Biochemist: An aspartate sits on a target loop, right beside a helix. The target is prophage CP4-57 integrase from Pasteurellaceae, possibly just one domain, and the binder is a nanobody, numbered sequentially.

Target: MPINEILPKVVIEALESLYNQGKGDTLKRTIRLLNEVLNFAVNYGLIAFNPCLRINEVFNFGKSSNNPAITPKELPELIKAVMYSSAAIQTKLLFKFQLLTMVRPAEASNATWSEIDFKKSLWTIPANRMKKRHPFVIPLSSQAMAILNKMKSISVKSEYVFQSWIKSNQPMSSQTINKMLVDLGYKNKQTAHGLRTIGRTYLADQRIDYEVAEMCISHKTGTQTGKIYDRADFLEQRKPVMQLWGDYVEQCER

Starting nanobody: QVQLQESGGGLVQAGGSLRLSCAASGRTSIIYAMGWFRQAPGKEREFVATIKWRSGKTYYTDSVKGRFTISRDNAKNTVYLQMNSLKPDDTAVYYCAARTLPYRDVSSLSNVDYWGQGTQVTVSS

Predicted complex (target, then binder):
Amino acid sequence: MPINEILPKVVIEALESLYNQGKGDTLKRTIRLLNEVLNFAVNYGLIAFNPCLRINEVFNFGKSSNNPAITPKELPELIKAVMYSSAAIQTKLLFKFQLLTMVRPAEASNATWSEIDFKKSLWTIPANRMKKRHPFVIPLSSQAMAILNKMKSISVKSEYVFQSWIKSNQPMSSQTINKMLVDLGYKNKQTAHGLRTIGRTYLADQRIDYEVAEMCISHKTGTQTGKIYDRADFLEQRKPVMQLWGDYVEQCER
Amino acid sequence: QVQLQESGGGLVQAGGSLRLSCAASGRTSIIYAMGWFRQAPGKEREFVATIKWRSGKTYYTDSVKGRFTISRDNAKNTVYLQMNSLKPDDTAVYYCAARTLPYRDVSSLSNVDYWGQGTQVTVSS
Repeated sequence: MPINEILPKVVIEALESLYNQGKGDTLKRTIRLLNEVLNFAVNYGLIAFNPCLRINEVFNFGKSSNNPAITPKELPELIKAVMYSSAAIQTKLLFKFQLLTMVRPAEASNATWSEIDFKKSLWTIPANRMKKRHPFVIPLSSQAMAILNKMKSISVKSEYVFQSWIKSNQPMSSQTINKMLVDLGYKNKQTAHGLRTIGRTYLADQRIDYEVAEMCISHKTGTQTGKIYDRADFLEQRKPVMQLWGDYVEQCER
Repeated sequence: QVQLQESGGGLVQAGGSLRLSCAASGRTSIIYAMGWFRQAPGKEREFVATIKWRSGKTYYTDSVKGRFTISRDNAKNTVYLQMNSLKPDDTAVYYCAARTLPYRDVSSLSNVDYWGQGTQVTVSS
């Protein structure tokens, strides 16, 4: 097939077997490489536009084999398994806090009290703790705030919200939640890193705008050429979205 | 609370141009998107155009693409609709609309939180 006759429908049909085989990571890499080839062809004047530029939005990549995640519908079973387990209360609260805030495991486990603005219900992760080296502000749902208040009432005096109960002046390990999930029978079903995928999928199900939902997991959208104009963090828009998510998580525990 | 004030409507001959304005006041920091709907006599209100407030991304109904341009003035909290090559079928009351929640369906009537009073646009043949 000549490159100038490639249609999105033809490409989707060709790739659909990879999708149906559950090879989502392979499919994602294939789409990325296809777009690199087609964009090269545009840049050299061989075709006028990339007909497959947004083809990744057709496929559901929520079933990544590297960081598997359950669906939002399956979340009640997971939360009940965690909350009724023999895990320490601090581990259960860390699990909920990470789930509610949609952050990475290390970001949650290393949280400090100085990062929390209780008056504004905001958590600011400084740039040196972020993968992208920019500070990130997280609106805290009422459920996330309740977790922080509970930790304040039961924790020893420490700079860390989730202080290690074994080692002085250290936070709980960023592997704590992964180990708990494996012990509960979630190996290959749900990882700690994948907890944010449950939330992200829920926001898509609720029809939350793509750009706002991506920013809830600290992912910026837009092109490099629009980077300055696309630096909006959507803080005011993320506040009701994070509360919507918190309300669902609370519902799942009932 | 957000208040919306439209201006710029009127009578114009086919092929002419008009520019509508909608100024937002009150708690404008909560605005996610602003846009325009229109309602011709005896018809349901229909989507015309919207602009996402922060990103500047624009969306248009098919019948106005290439003829209408939506834009925003950050300093004035104002959205504009530049309407070129006007047709008699464009005759309607044009309503400014504001949304505060970030739902992705920008064309839905049910997702509009605030409406303006409307401004009449009449295109004579």

How do they meet?

Structural biologist: Every structure and outcome here is computed, not measured. That aspartate, target D209, contacts nanobody Y32 in CDR1, K52 in CDR2, and P102 and R104 in CDR3.

Biochemist: What does the first round, I31L/T100A/P102L, do?

Structural biologist: Predicted binding is far weaker, with no reliable pose. Originally, I31's backbone hydrogen-bonds to target Q237, T100 makes no steady contact, and P102 rests against target V212 and V241 while bonding backbone to backbone with D209. Losing proline's rigidity may matter, but no change is isolated.

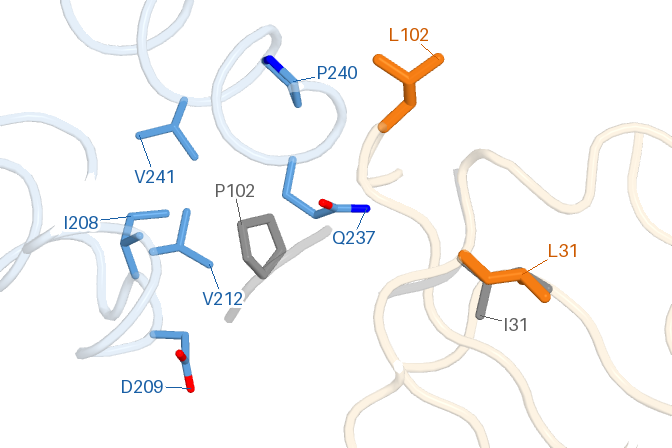
P102L and I31L overlaid on the earlier pose near D209, V212 and Q237, with old side chains gray, new ones orange and target residues blue. Each close-up shows one of several predicted models, with close polar atoms joined by dashes; the description keeps to bonds found in a majority of the models.

Biochemist: And K52P/S55A/L101W?

Structural biologist: It is predicted to be very damaging, and the pose becomes uncertain. Proline cannot reproduce K52's salt bridge to target D209, and tryptophan may be too bulky where L101 meets target P240. S55 has no stable contact to lose.

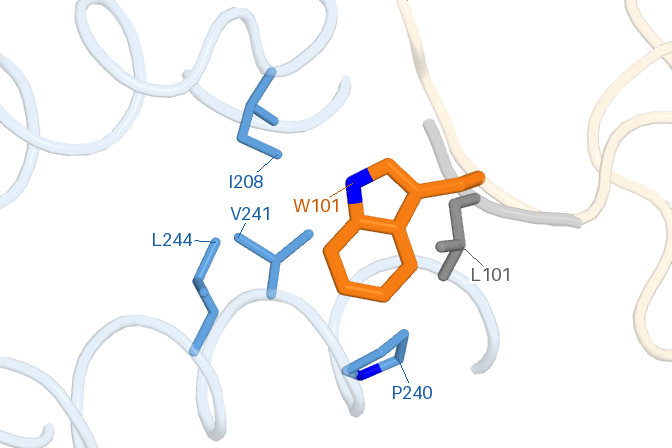
L101W overlaid on the earlier pose near target I208, P240 and V241.

Biochemist: What about S29H/Y32F/Y103T?

Structural biologist: Predicted binding is stronger, making this the best design so far. H29 lies against target E236, which serine only grazes. F32 gives up tyrosine's hydrogen bond to D209 but still touches D209 and Q237. T103 mostly relinquishes target I208, while nanobody D105 gains a salt bridge to target R207. The credit cannot be divided.

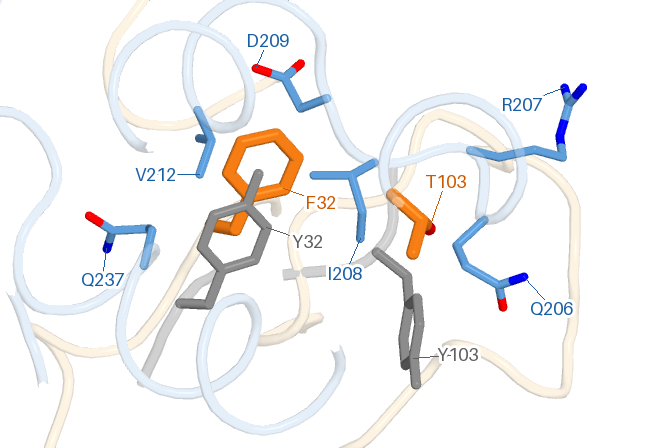
Y32F and Y103T near target R207, I208, D209 and Q237.

Biochemist: From there, F32I/R104L?

Structural biologist: Predicted affinity is much lower, without a dependable pose. F32's ring goes, as does the arginine that lies along target R207 and hydrogen-bonds to the backbone there and at A204. Either loss could be responsible.

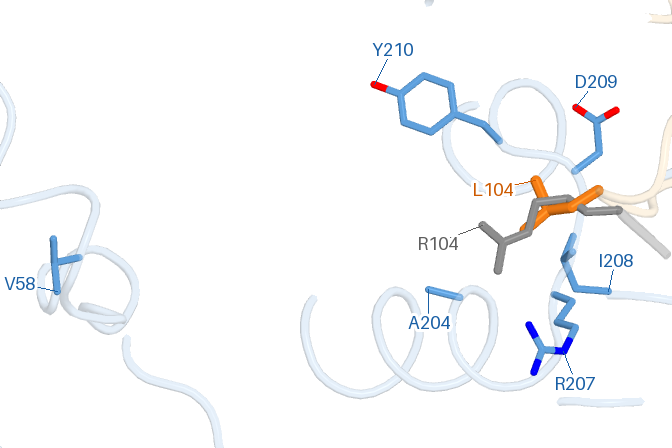
R104L near target A204, R207 and I208.

Biochemist: What does F32L do alone?

Structural biologist: It is computed to be strongly unfavorable, and no convincing complex forms. Leucine is hydrophobic too, so the surface at target D209 and Q237 probably needs a broad, flat ring.

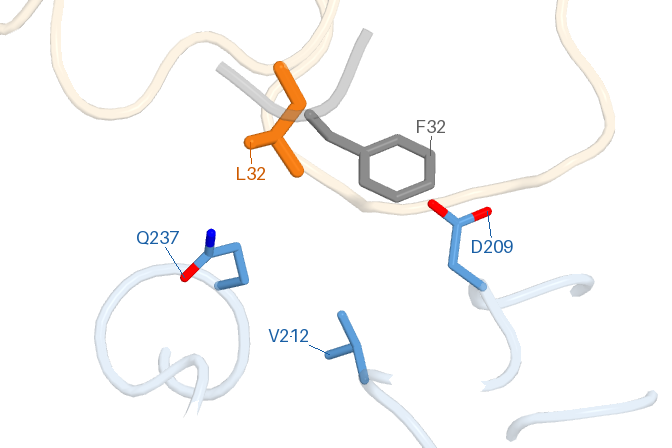
F32L near target D209, V212 and Q237.

Biochemist: How does R54N/S55G in CDR2 fare?

Structural biologist: Predicted binding is improved, and both changes carry forward. N54 keeps arginine's contact with target F234 and adds a hydrogen bond to the R231 backbone. G55 just brushes target Y229, whereas serine brushes E211. Nanobody K52 gains a salt bridge to E211, perhaps because glycine lets the loop settle differently.

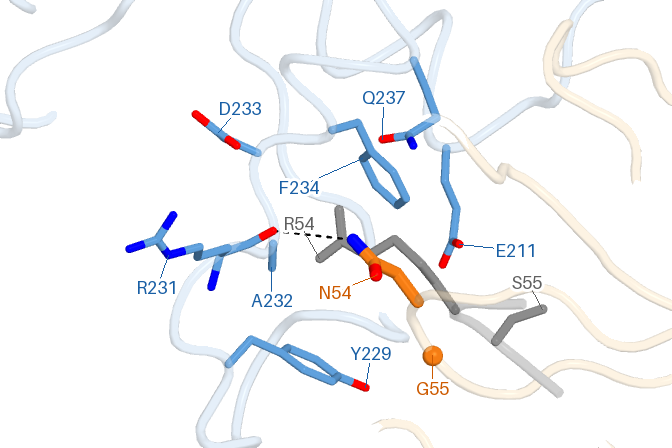
R54N and S55G near target E211, Y229, R231 and F234.

Biochemist: Next, I31A/D105N?

Structural biologist: Predicted binding is sharply reduced. A31 preserves the backbone bond to target Q237, but neutral N105 loses the salt bridge to R207. The links from nanobody K52 to E211 and R104 to A204 vanish too. The missing charge is a plausible cause, though alanine may contribute.

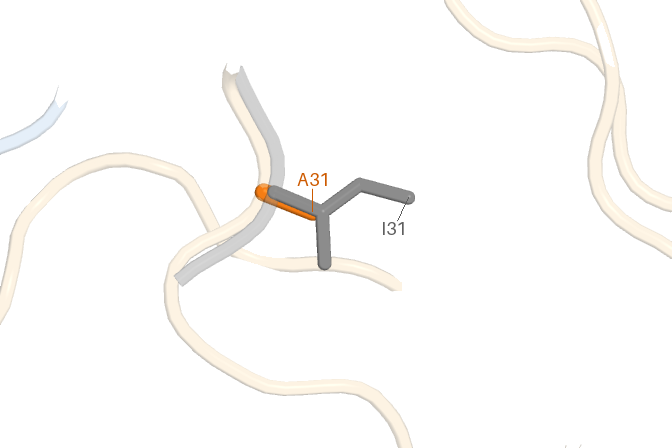
I31A, with no target residue close enough to be drawn.

Biochemist: And F32M/Y59W/D105T?

Structural biologist: The combination is predicted to be severely damaging, leaving no trustworthy pose. It removes both the ring against target D209 and Q237 and the charge paired with R207. Y59, in CDR2, has no lasting contact, so its role is unclear.

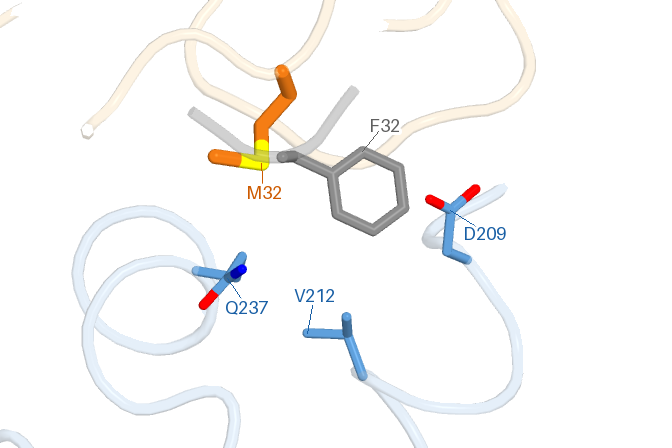
F32M near target D209, V212 and Q237.

Biochemist: What happens with L101F?

Structural biologist: Predicted affinity is higher, and this becomes the best design so far. Leucine touches target P240, whereas phenylalanine spans I208, P240 and V241, apparently filling that hydrophobic patch better. Nanobody R104 also trades its hydrogen bond with the A204 backbone for one with the I208 backbone.

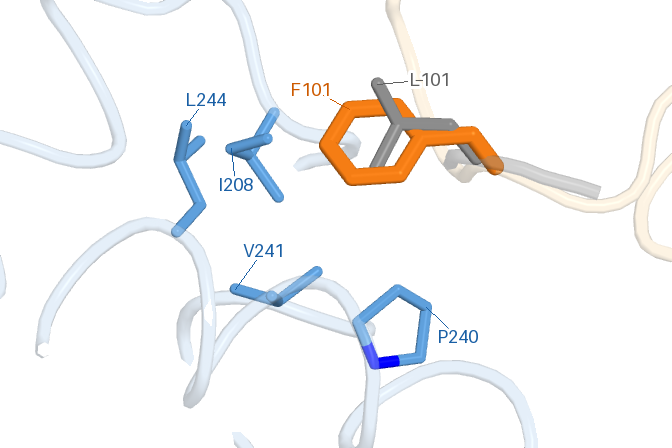
L101F near target I208, P240, V241 and L244.

Biochemist: On that design, F32L/N54T?

Structural biologist: Predicted binding is much weaker, and the placement is doubtful. F32 now reaches target V212 as well as D209 and Q237, while N54 lies against F234. F32L alone is already damaging in the predictions, so this says little about threonine.

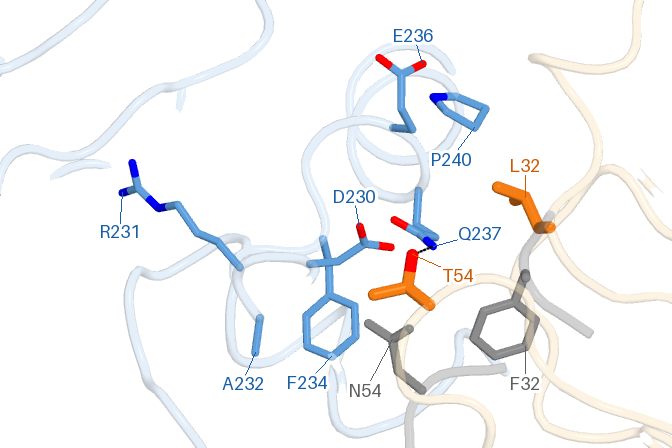
N54T and F32L near target R231, F234 and Q237.

Biochemist: How about I31D/F32L/F101L?

Structural biologist: It is computed to be highly unfavorable, with no settled pose. The rings against target V212 and the P240 patch both go. I31 bonds to Q237 through its backbone, and any effect of aspartate there is masked.

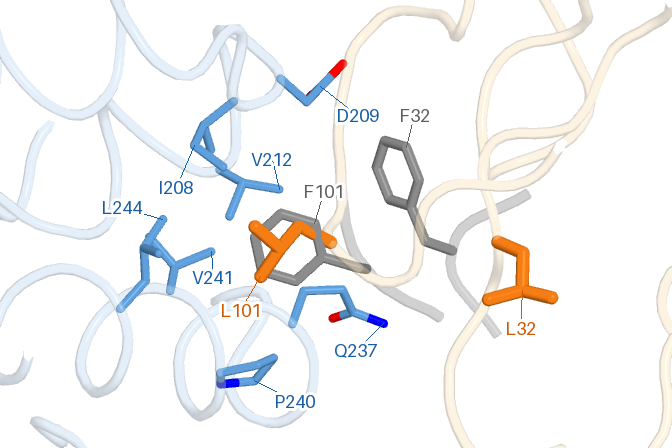
F101L and F32L near target I208, V212, Q237 and P240.

Biochemist: And F32W/R104T?

Structural biologist: Predicted binding is weaker, though a pose survives. W32 still touches target D209 and Q237 but loses V212. T104 keeps the backbone pairing with R207, and it and T103 add hydrogen bonds to that backbone. However, arginine's packing and its bond to I208 disappear, and D105 no longer nestles against R207. The new bonds seemingly cannot replace the lost contacts.

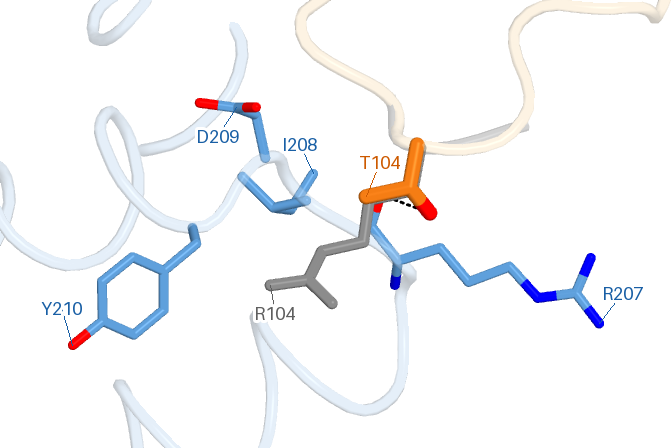
R104T near target R207, I208 and D209.

Biochemist: What of G55S/F101L/P102A?

Structural biologist: Predicted affinity falls steeply, and no credible pose emerges. G55 only skims target Y229, and F101 covers the P240 patch. Serine and leucine both occur at these positions in earlier designs that dock, so suspicion falls on losing P102, which fits against V212, Q237 and V241.

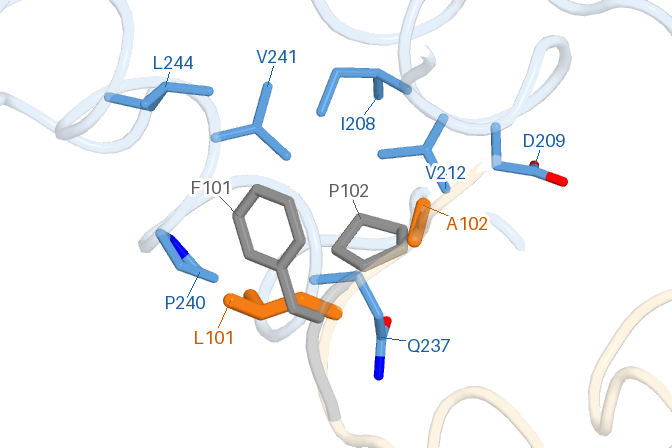
P102A and F101L overlaid on the earlier pose near target V212, P240 and V241.

Biochemist: Then P102L/R104D?

Structural biologist: Predicted binding is greatly reduced, and the docking is unresolved. Both original residues pair with the target's backbone, at D209 and R207 respectively. Leucine may loosen the loop, and aspartate brings a negative charge near D209 without arginine's reach.

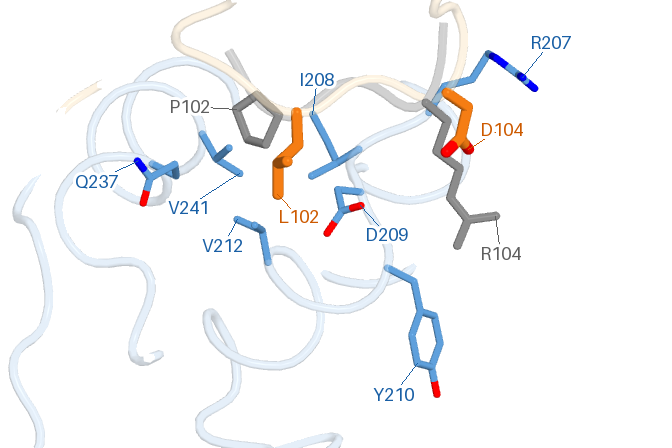
P102L and R104D overlaid on the earlier pose near target R207, D209 and V212.

Biochemist: What about F32L alone, now that F101 is present?

Structural biologist: It is again predicted to be very damaging, with the pose in doubt. Evidently the ring at 101 cannot compensate for the one against target D209, V212 and Q237.

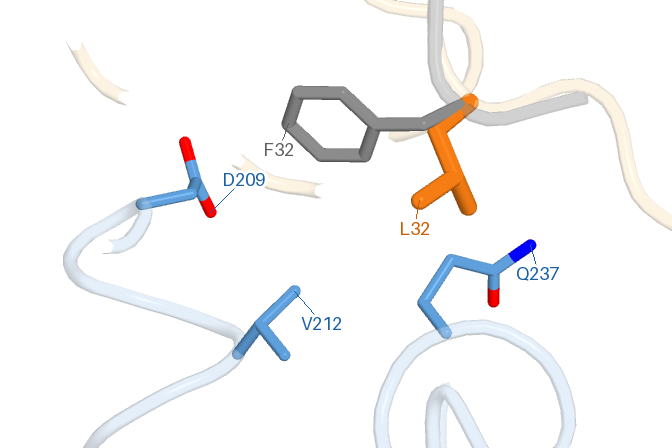
F32L overlaid on the earlier pose near target D209, V212 and Q237.

Biochemist: And I30S/N54Y?

Structural biologist: Predicted binding is essentially unchanged, so the best design so far stays. Y54 touches target A232 as well as F234, but S30 loses I30's backbone bond to Q237, and nanobody H29 leaves E236. The gain and losses may cancel.

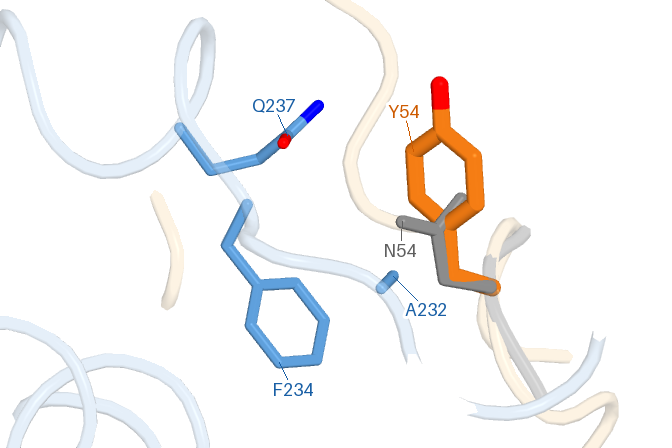
N54Y near target A232, F234 and Q237, with the old binder laid onto the new pose.

Biochemist: Which design is best overall?

Structural biologist: The one carrying S29H/Y32F/R54N/S55G/L101F/Y103T, with a confidently modelled interface and far stronger predicted binding than the start.

Final nanobody: QVQLQESGGGLVQAGGSLRLSCAASGRTHIIFAMGWFRQAPGKEREFVATIKWNGGKTYYTDSVKGRFTISRDNAKNTVYLQMNSLKPDDTAVYYCAARTFPTRDVSSLSNVDYWGQGTQVTVSS

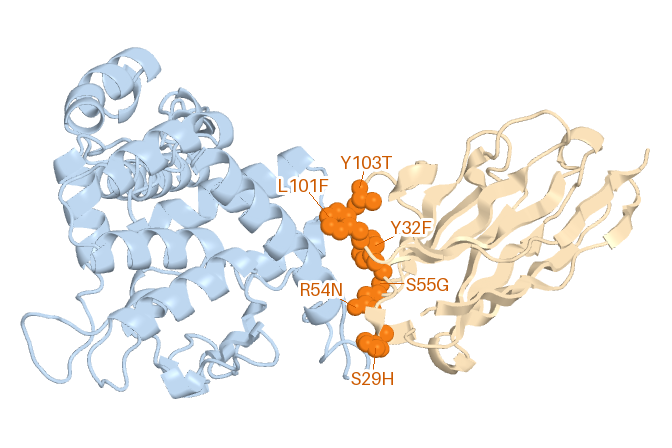
The final complex, with the target pale blue, the nanobody pale orange and side chains that differ from the start as orange spheres.

Biochemist: So what does this target want from a binder?

Structural biologist: The predictions favor aromatic rings at two nanobody positions: F32 against target D209, V212 and Q237, and F101 across I208, P240 and V241. Single changes support both. Less directly, they favor P102 and R104 pairing with the target's loop backbone, a positive K52 facing D209 and E211, and a negative D105 facing R207. Nanobody I30 and I31 hold Q237 through their backbones, H29 meets E236, and position 54, beside F234, appears permissive, with glycine next door in the best design.

They argue most clearly against a nonaromatic residue at 32. Replacing P102, shortening R104 or removing the charge at 52 or 105 also looks risky, though each is seen only alongside other changes.